Side-chain replacements in a minibinder against a cyanobacterial FHA domain

The target is a protein from Cyanophyceae that contains a forkhead-associated (FHA) domain. Its site is a surface of beta strands and adjoining loops, where small and aliphatic side chains lie among asparagines and glutamines.

Target sequence: MSELTLAWLEAGITKSYRISLTMTRIGRDPARCDLVLTHPTVSGLHVVIYFDPQKQSFWIRNMRESNPPVIDGQRLLSGEVELKINSAIALGQQILQVTTIEIDPPSQAPISRNPDHVYGLQCPNLKCAKISSYERITLVCPWCGTSLAGAASSILPSQSVL

Starting binder, 73 residues: QQQQQQQEKKKSAAALAAELEYLARKYKSPQMQFAARIALANFKANGGKQDLSKPIRFLRSYAEDNGFDDDDD

Structure prediction before any mutation:
């Protein structure tokens, strides 16, 4: 399982968080985020960190139109950028550092997947319509914040189509 | 000559590390000091191969964005 560790300072205490989920939402809002930060300058749902299995690397996506994250000294106004060891992230005045990245080799499990299909929970926001993993069915869309609790189920992978 | 090249390499890394520490201390920011410490620790853990100019650029941008201006500049 691939993992990324973040470290930050909160009220004089060093905190760390190990990201091992496919997607991790980061911000001040505990209802929308997996990693909840306390600094008042952090946006509610500020960014998402996710693992891209095709590129075998971790990426960070901006979720805000204002208060964009700063990654290694560059404002990420829209879209996403790859995170590497030593990447520095500013969410408002809160600095987070990527201290470790561990990439496991892709699993060669006997799961046969049709590469033309994308599987998961589709965001019910028609302007977003992005697909999240099934483990997030009780959460919100990491791209737009819409609740996934009412999302239409996506097609499951078919391994026995002959 | 080999020793001189190694010393020049260490001086370059030491110069970048000193600049990083200077930026962190210049503004008396616990956040910047923490970020500098982590970046230096990761740099050392990777055999001094990582580019310290990125953490420096980050801290300069952070200081500007947060209004950390002083007369020493």
């Amino acid at each position: 399982m691939s993992e990324l560790t973040l470290a930050w300072l909160e009220a004089g205490i060093t905190k760390s968080y190990r990201i091992s989920l496919t997607m991790t939402r980061i911000g001040r809002d505990p209802a929308r985020c997996d990693l909840v930060l306390t600094h008042p300058t952090v946006s509610g749902l500020h960014v998402v960190i996710y693992f891209d299995p095709q590129k075998q690397s971790f990426w960070i996506r901006n979720m805000r139109e204002s208060n964009p994250p700063v990654i290694d000294g560059q404002r990420l106004l829209s879209g996403e950028v790859e995170l590497k060891i030593n990447s520095a992230i500013a969410l408002g005045q809160q600095i987070l550092q990527v201290t470790t990245i561990e990439i496991d080799p892709p699993s060669q499990a006997p799961i046969s997947r049709n590469p033309d299909h994308v599987y998961g929970l589709q965001c019910p926001n028609l302007k977003c319509a992005k697909i999240s993993s099934y483990e997030r069915i009780t959460l919100v869309c990491p791209w737009c914040g819409t609740s996934l609790a009412g999302a239409a189920s996506s097609i499951l992978p078919s391994q026995s189509v002959l | 000559q080999q020793q001189q090249q190694q010393q020049e390499k260490k001086k370059s890394a030491a110069a970048l590390a000193a600049e990083l520490e200077y930026l962190a201390r210049k503004y008396k920011s616990p956040q910047m000091q923490f970020a500098a410490r982590i970046a230096l620790a990761n740099f050392k853990a990777n055999g001094g191969k990582q580019d310290l100019s990125k953490p420096i650029r980050f801290l300069r941008s952070y200081a500007e964005d947060n209004g950390f201006d002083d007369d020493d500049d």

All structures and outcomes here come from computed models of the complex, not from measurement.

The starting binder meets the site mainly through helices 3 and 4. On helix 3, Gln31 hydrogen-bonds to target Gln94 and the backbone of Leu9 and Ile95, while Phe34 covers target Ala7, Trp8, Leu9 and Thr14. On helix 4, Phe58 and Tyr62 both rest against target Ala90 and Ile95. Each variant is made from, and compared with, the best design so far, called the parent.

With Asn42Leu, predicted affinity increases. Asn42, on binder helix 3, lies against target Asn86 and hydrogen-bonds to it. Leucine gives up the bond but stays against Asn86 and also reaches target Thr99, suggesting that broader nonpolar contact more than repays the loss. This variant becomes the parent.

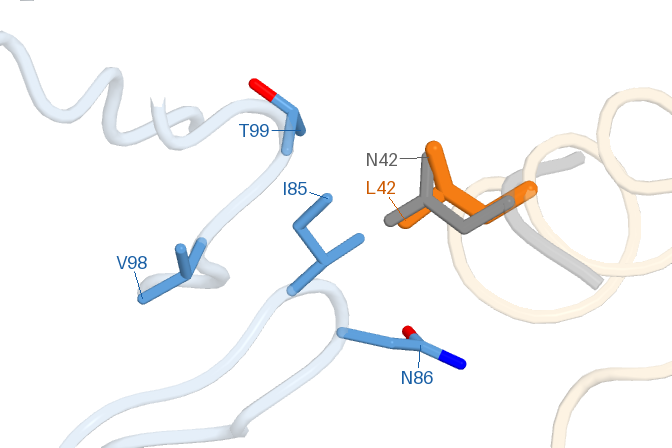
Asn42Leu beside target Asn86 and Thr99, with the old side chain gray, the new one orange and target residues blue. The close-ups each come from a single predicted structure, whose polar contacts are dashed; the text goes by what most predictions agree on, which may be fewer bonds.

Asp65Leu ranks about the same. On helix 4, it exchanges a salt bridge to target Arg75 for nonpolar contact with Val70, and binder Arg57 loses its hydrogen bond to the backbone of target Asp72. Gain and loss may roughly cancel, and the parent is retained.

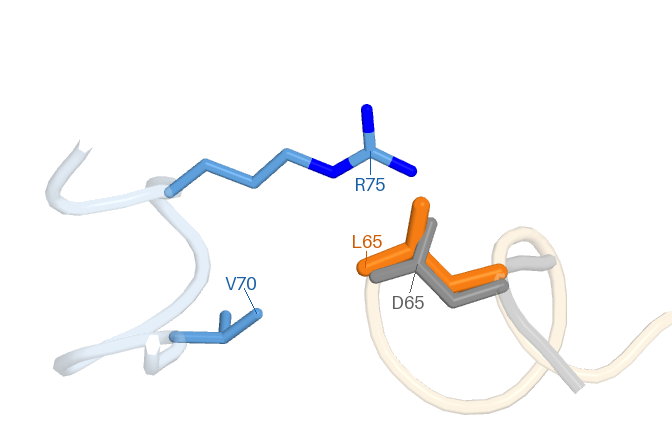
Asp65Leu with target Val70 and Arg75.

The variant Ala39Ser + Pro55Asn is predicted to bind better. Both original residues only graze the target. Ser39, on helix 3, now hydrogen-bonds to target Asn86 and Gln97, and Asn55, on helix 4, to the backbone of Asn86, although binder Tyr62 loses contact with target Ala90. Supplying partners for these polar groups plausibly explains the gain, but the contributions cannot be separated. Both replacements are carried forward.

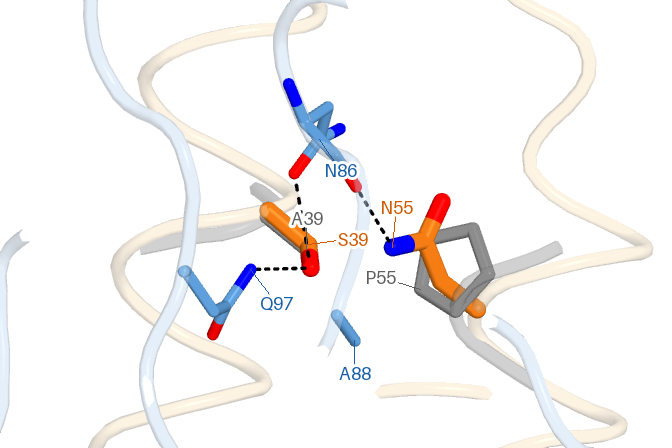
Ala39Ser + Pro55Asn with target Asn86, Ala88 and Gln97.

Asp65Ser leaves predicted affinity essentially unchanged. The short, neutral serine scarcely reaches target Arg75, while binder Asn55 gains a hydrogen bond to target Asn86. As with leucine, removing the salt bridge has no net cost, perhaps because water competes well for these charges. Asp65 stays.

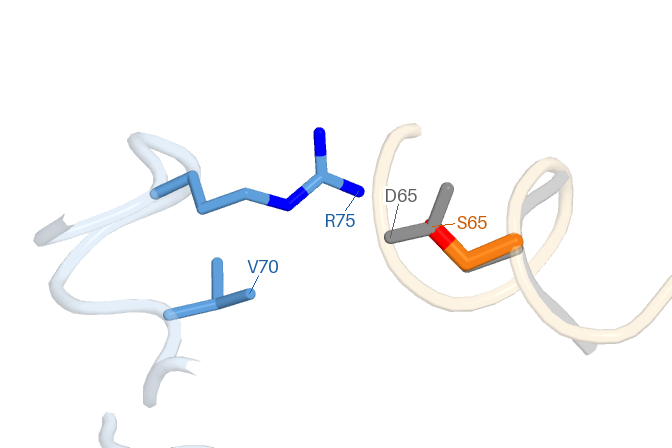
Asp65Ser with target Val70 and Arg75.

Phe34His + Leu52Asn ranks far worse, and the binder can no longer be placed reliably on the target. In the parent, loop residue Leu52 only brushes target Asn86, whereas Phe34 covers the patch around target Trp8. The smaller, more polar histidine is therefore the likelier cause, though the pair does not establish this.

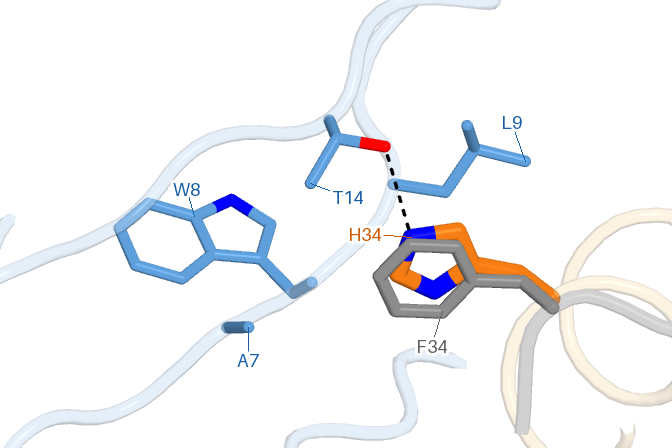
Phe34His with target Ala7, Trp8, Leu9 and Thr14.

For Ile38Tyr + Phe58Leu, predicted affinity falls sharply, leaving no dependable model of the complex. The parent's Ile38, on helix 3, rests on target Gln97, and its Phe58 sits between the target's Val70, Asp72 and Gly73 and strand residues Ala88, Ile89, Ala90 and Ile95. Leucine may underfill that space, tyrosine may be too bulky at position 38, or both.

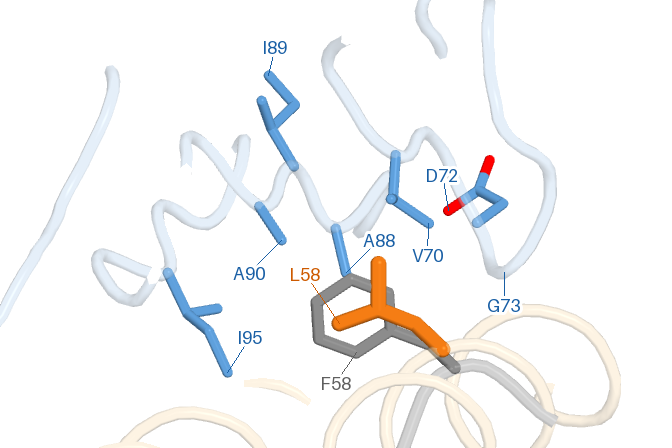
Phe58Leu among target Val70, Asp72, Gly73, Ala88 to Ala90 and Ile95.

Predicted binding is much weaker with Pro30Asp + Ser39Asn, and the binder's position becomes uncertain. Pro30, on helix 3, has only marginal contact with target Leu9, but aspartate would bring a charge near that nonpolar side chain. Asparagine may be too long to reproduce serine's hydrogen bonds to target Asn86 and Gln97. Either could be responsible.

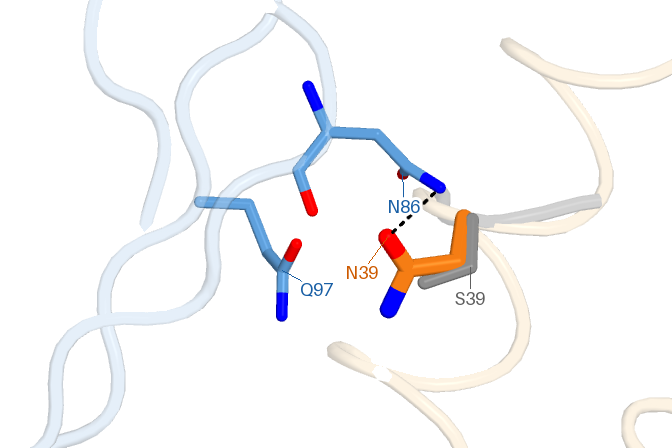
Ser39Asn with target Asn86 and Gln97.

Phe34Asp alone is predicted to bind far worse, with no well-defined bound arrangement. It removes the ring that covers target Ala7, Trp8, Leu9 and Thr14. A short carboxylate offers little nonpolar surface and is costly to strip of water, which probably makes it a poor match for this uncharged patch.

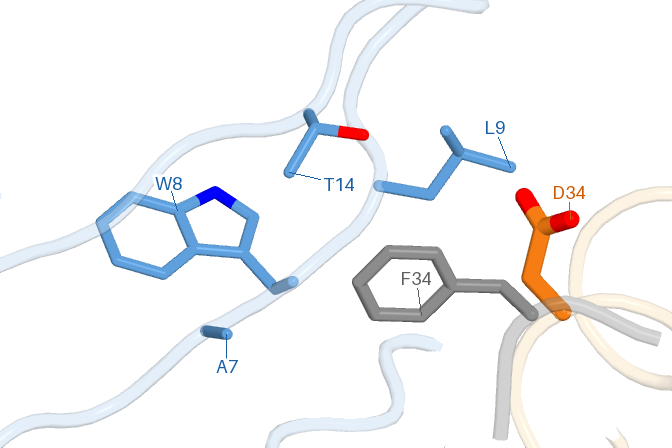
Phe34Asp laid onto the parent's pose, with target Ala7, Trp8, Leu9 and Thr14.

With Gln50Arg + Tyr62Asn, predicted affinity decreases greatly. In the binder loop, Arg50 trades glutamine's hydrogen bond to target Asn86 for one to the Ile85 backbone, and touches both residues. Asn62 still meets target Ile95 but loses tyrosine's contact with Gln93 and the hydrogen bond to its backbone. Elsewhere, binder Ala35 parts from target Ile95, and binder Asn55 gains a bond to Asn86. The contacts point toward the missing tyrosine, without isolating it.

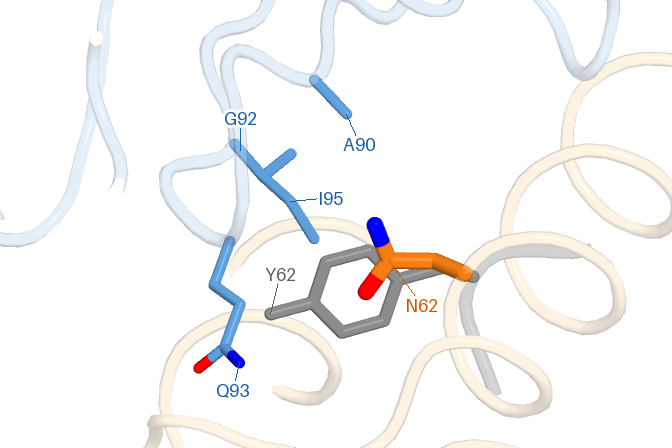
Tyr62Asn with target Ala90, Gly92, Gln93 and Ile95.

Phe58Tyr ranks far worse and yields no trustworthy placement. The only addition is a hydroxyl on the ring lodged between the target's Asp72 loop and Ala88 strand. The pocket presumably lacks either room or a hydrogen-bond partner for it.

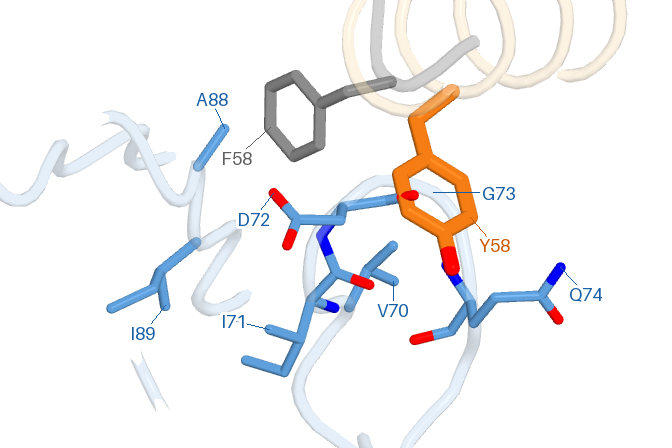
Phe58Tyr laid onto the parent's pose, with target Val70 to Gln74, Ala88 and Ile89.

For Phe34Arg + Ser39Thr, predicted affinity falls steeply, and the model is too uncertain to show new contacts. Arginine replaces the ring over target Trp8 and Leu9 with a flexible, charged chain, and threonine adds a methyl group beside target Asn86 and Gln97. The Phe34Asp result suggests that losing the ring could suffice, so threonine's own effect remains unknown.

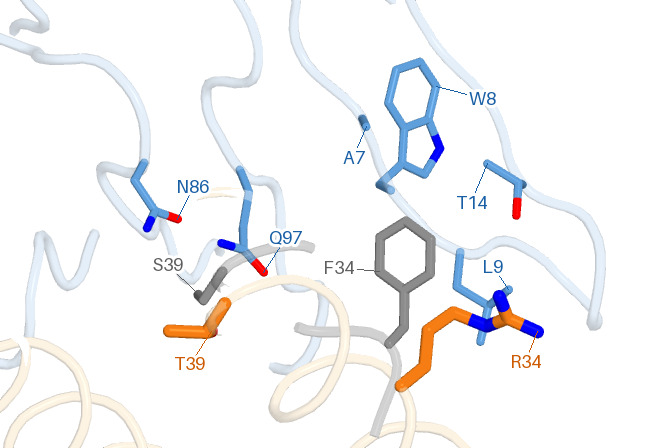
Phe34Arg + Ser39Thr laid onto the parent's pose, with target Ala7 to Leu9, Thr14, Asn86 and Gln97.

On its own, Ile38Tyr is predicted to bind much worse. Isoleucine lies against target Gln97, whereas tyrosine meets Ala7 and Thr99 instead. New contacts are thus no guarantee of improvement: the large ring may keep helix 3 from seating well against the strands.

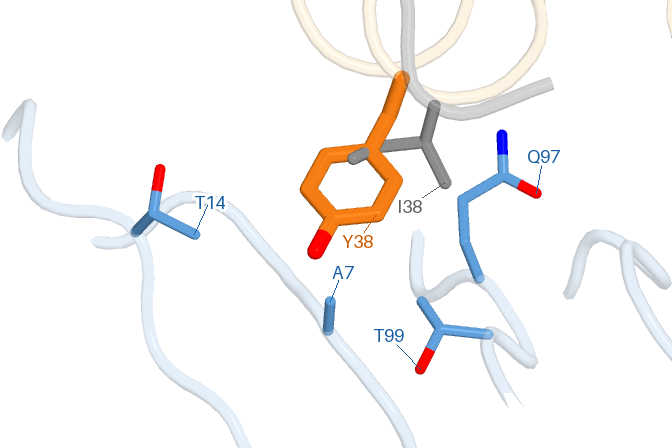
Ile38Tyr with target Ala7, Thr14, Gln97 and Thr99.

With Leu16Gln + Ile38Val, predicted affinity rises. Position 16, on binder helix 2, has no consistent target contact before or after, and Val38 touches target Gln97 just as isoleucine does. The contacts do not explain the gain, which could reflect an easier fit for valine or an indirect effect of glutamine. Both replacements enter the parent.

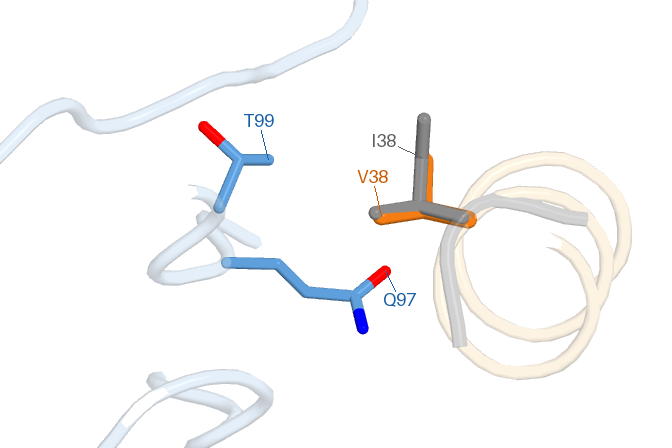
Ile38Val with target Gln97 and Thr99.

Met32Gln + Ser39Asn ranks far worse than this new parent, and no reliable binding mode emerges. Met32, on helix 3, only skims target Ile95, while Ser39 bonds to target Asn86 and Gln97. A large loss again accompanies Asn39, which strengthens the suspicion against it, although another replacement is again present.

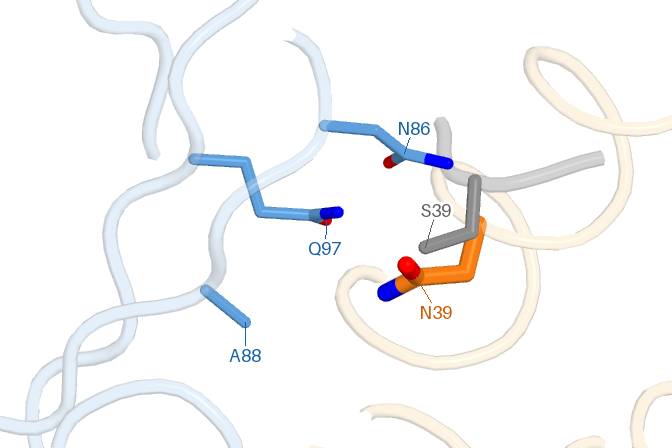
Ser39Asn laid onto the parent's pose, with target Asn86, Ala88 and Gln97.

When Phe58Tyr is made in the parent carrying Gln16 and Val38, predicted binding is again far weaker and the placement unresolved. The apparent intolerance of a hydroxyl between target Gly73 and Ala88 holds in both backgrounds.

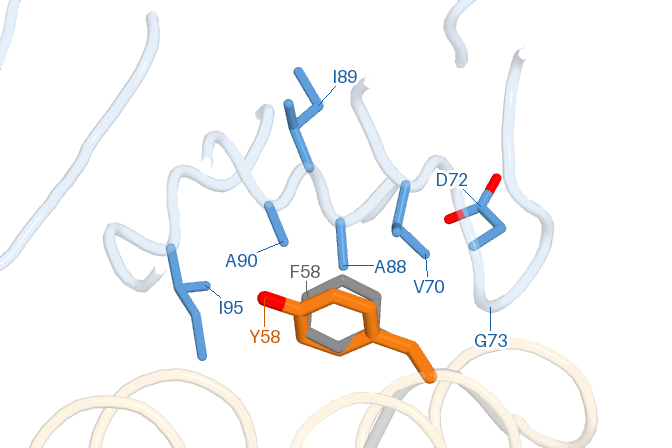
Phe58Tyr laid onto the parent's pose, with target Asp72, Gly73, Ala88 to Ala90 and Ile95.

For Pro30Glu + Leu42Asn, predicted affinity decreases. Glu30, like proline, hardly meets target Leu9. Asn42 stays against target Asn86 but replaces leucine's packing against Thr99 with a hydrogen bond to that residue's backbone. Hydrogen bonds from the binder's Ala35 backbone to target Gln97 and from binder Ser39 to target Asn86 also disappear. The result agrees with the earlier benefit of leucine, though Glu30 may contribute, and the parent is kept.

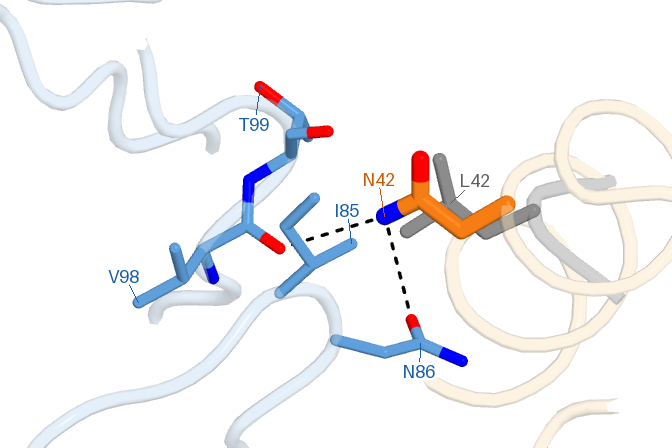
Leu42Asn with target Ile85, Asn86, Val98 and Thr99.

The best design therefore carries Leu16Gln + Ile38Val + Ala39Ser + Asn42Leu + Pro55Asn. It is predicted to bind far better than the starting binder, and its interface is modelled with confidence.

Final sequence: QQQQQQQEKKKSAAAQAAELEYLARKYKSPQMQFAARVSLALFKANGGKQDLSKNIRFLRSYAEDNGFDDDDD

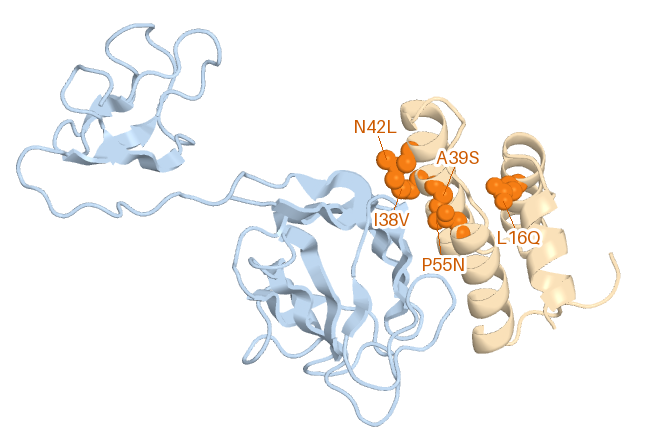
The final complex, with the target pale blue, the binder pale orange and side chains that differ from the start as orange spheres.

For this target, the predictions favor aromatic anchors with compact residues nearby. Binder position 34 wants phenylalanine over target Ala7 to Leu9, and position 58 wants phenylalanine between the Asp72 loop and the Ala88 strand. Tyrosine at 62, against target Gln93 and Ile95, probably matters too. Binder Gln31 and Ala35 make the same hydrogen bonds in the starting and final designs, but neither is tested by replacement.

Around target Asn86, Gln97 and Thr99, the models prefer leucine at binder position 42, a modest aliphatic side chain such as valine at 38, and the hydrogen-bonding pair Ser39 and Asn55. The salt bridge from position 65 appears dispensable. The models disfavor tyrosine at 38 or 58 and aspartate at 34. On the less direct evidence of paired replacements, they also argue against other polar or charged residues at 34, anything larger than serine at 39, and smaller side chains at 58 and 62.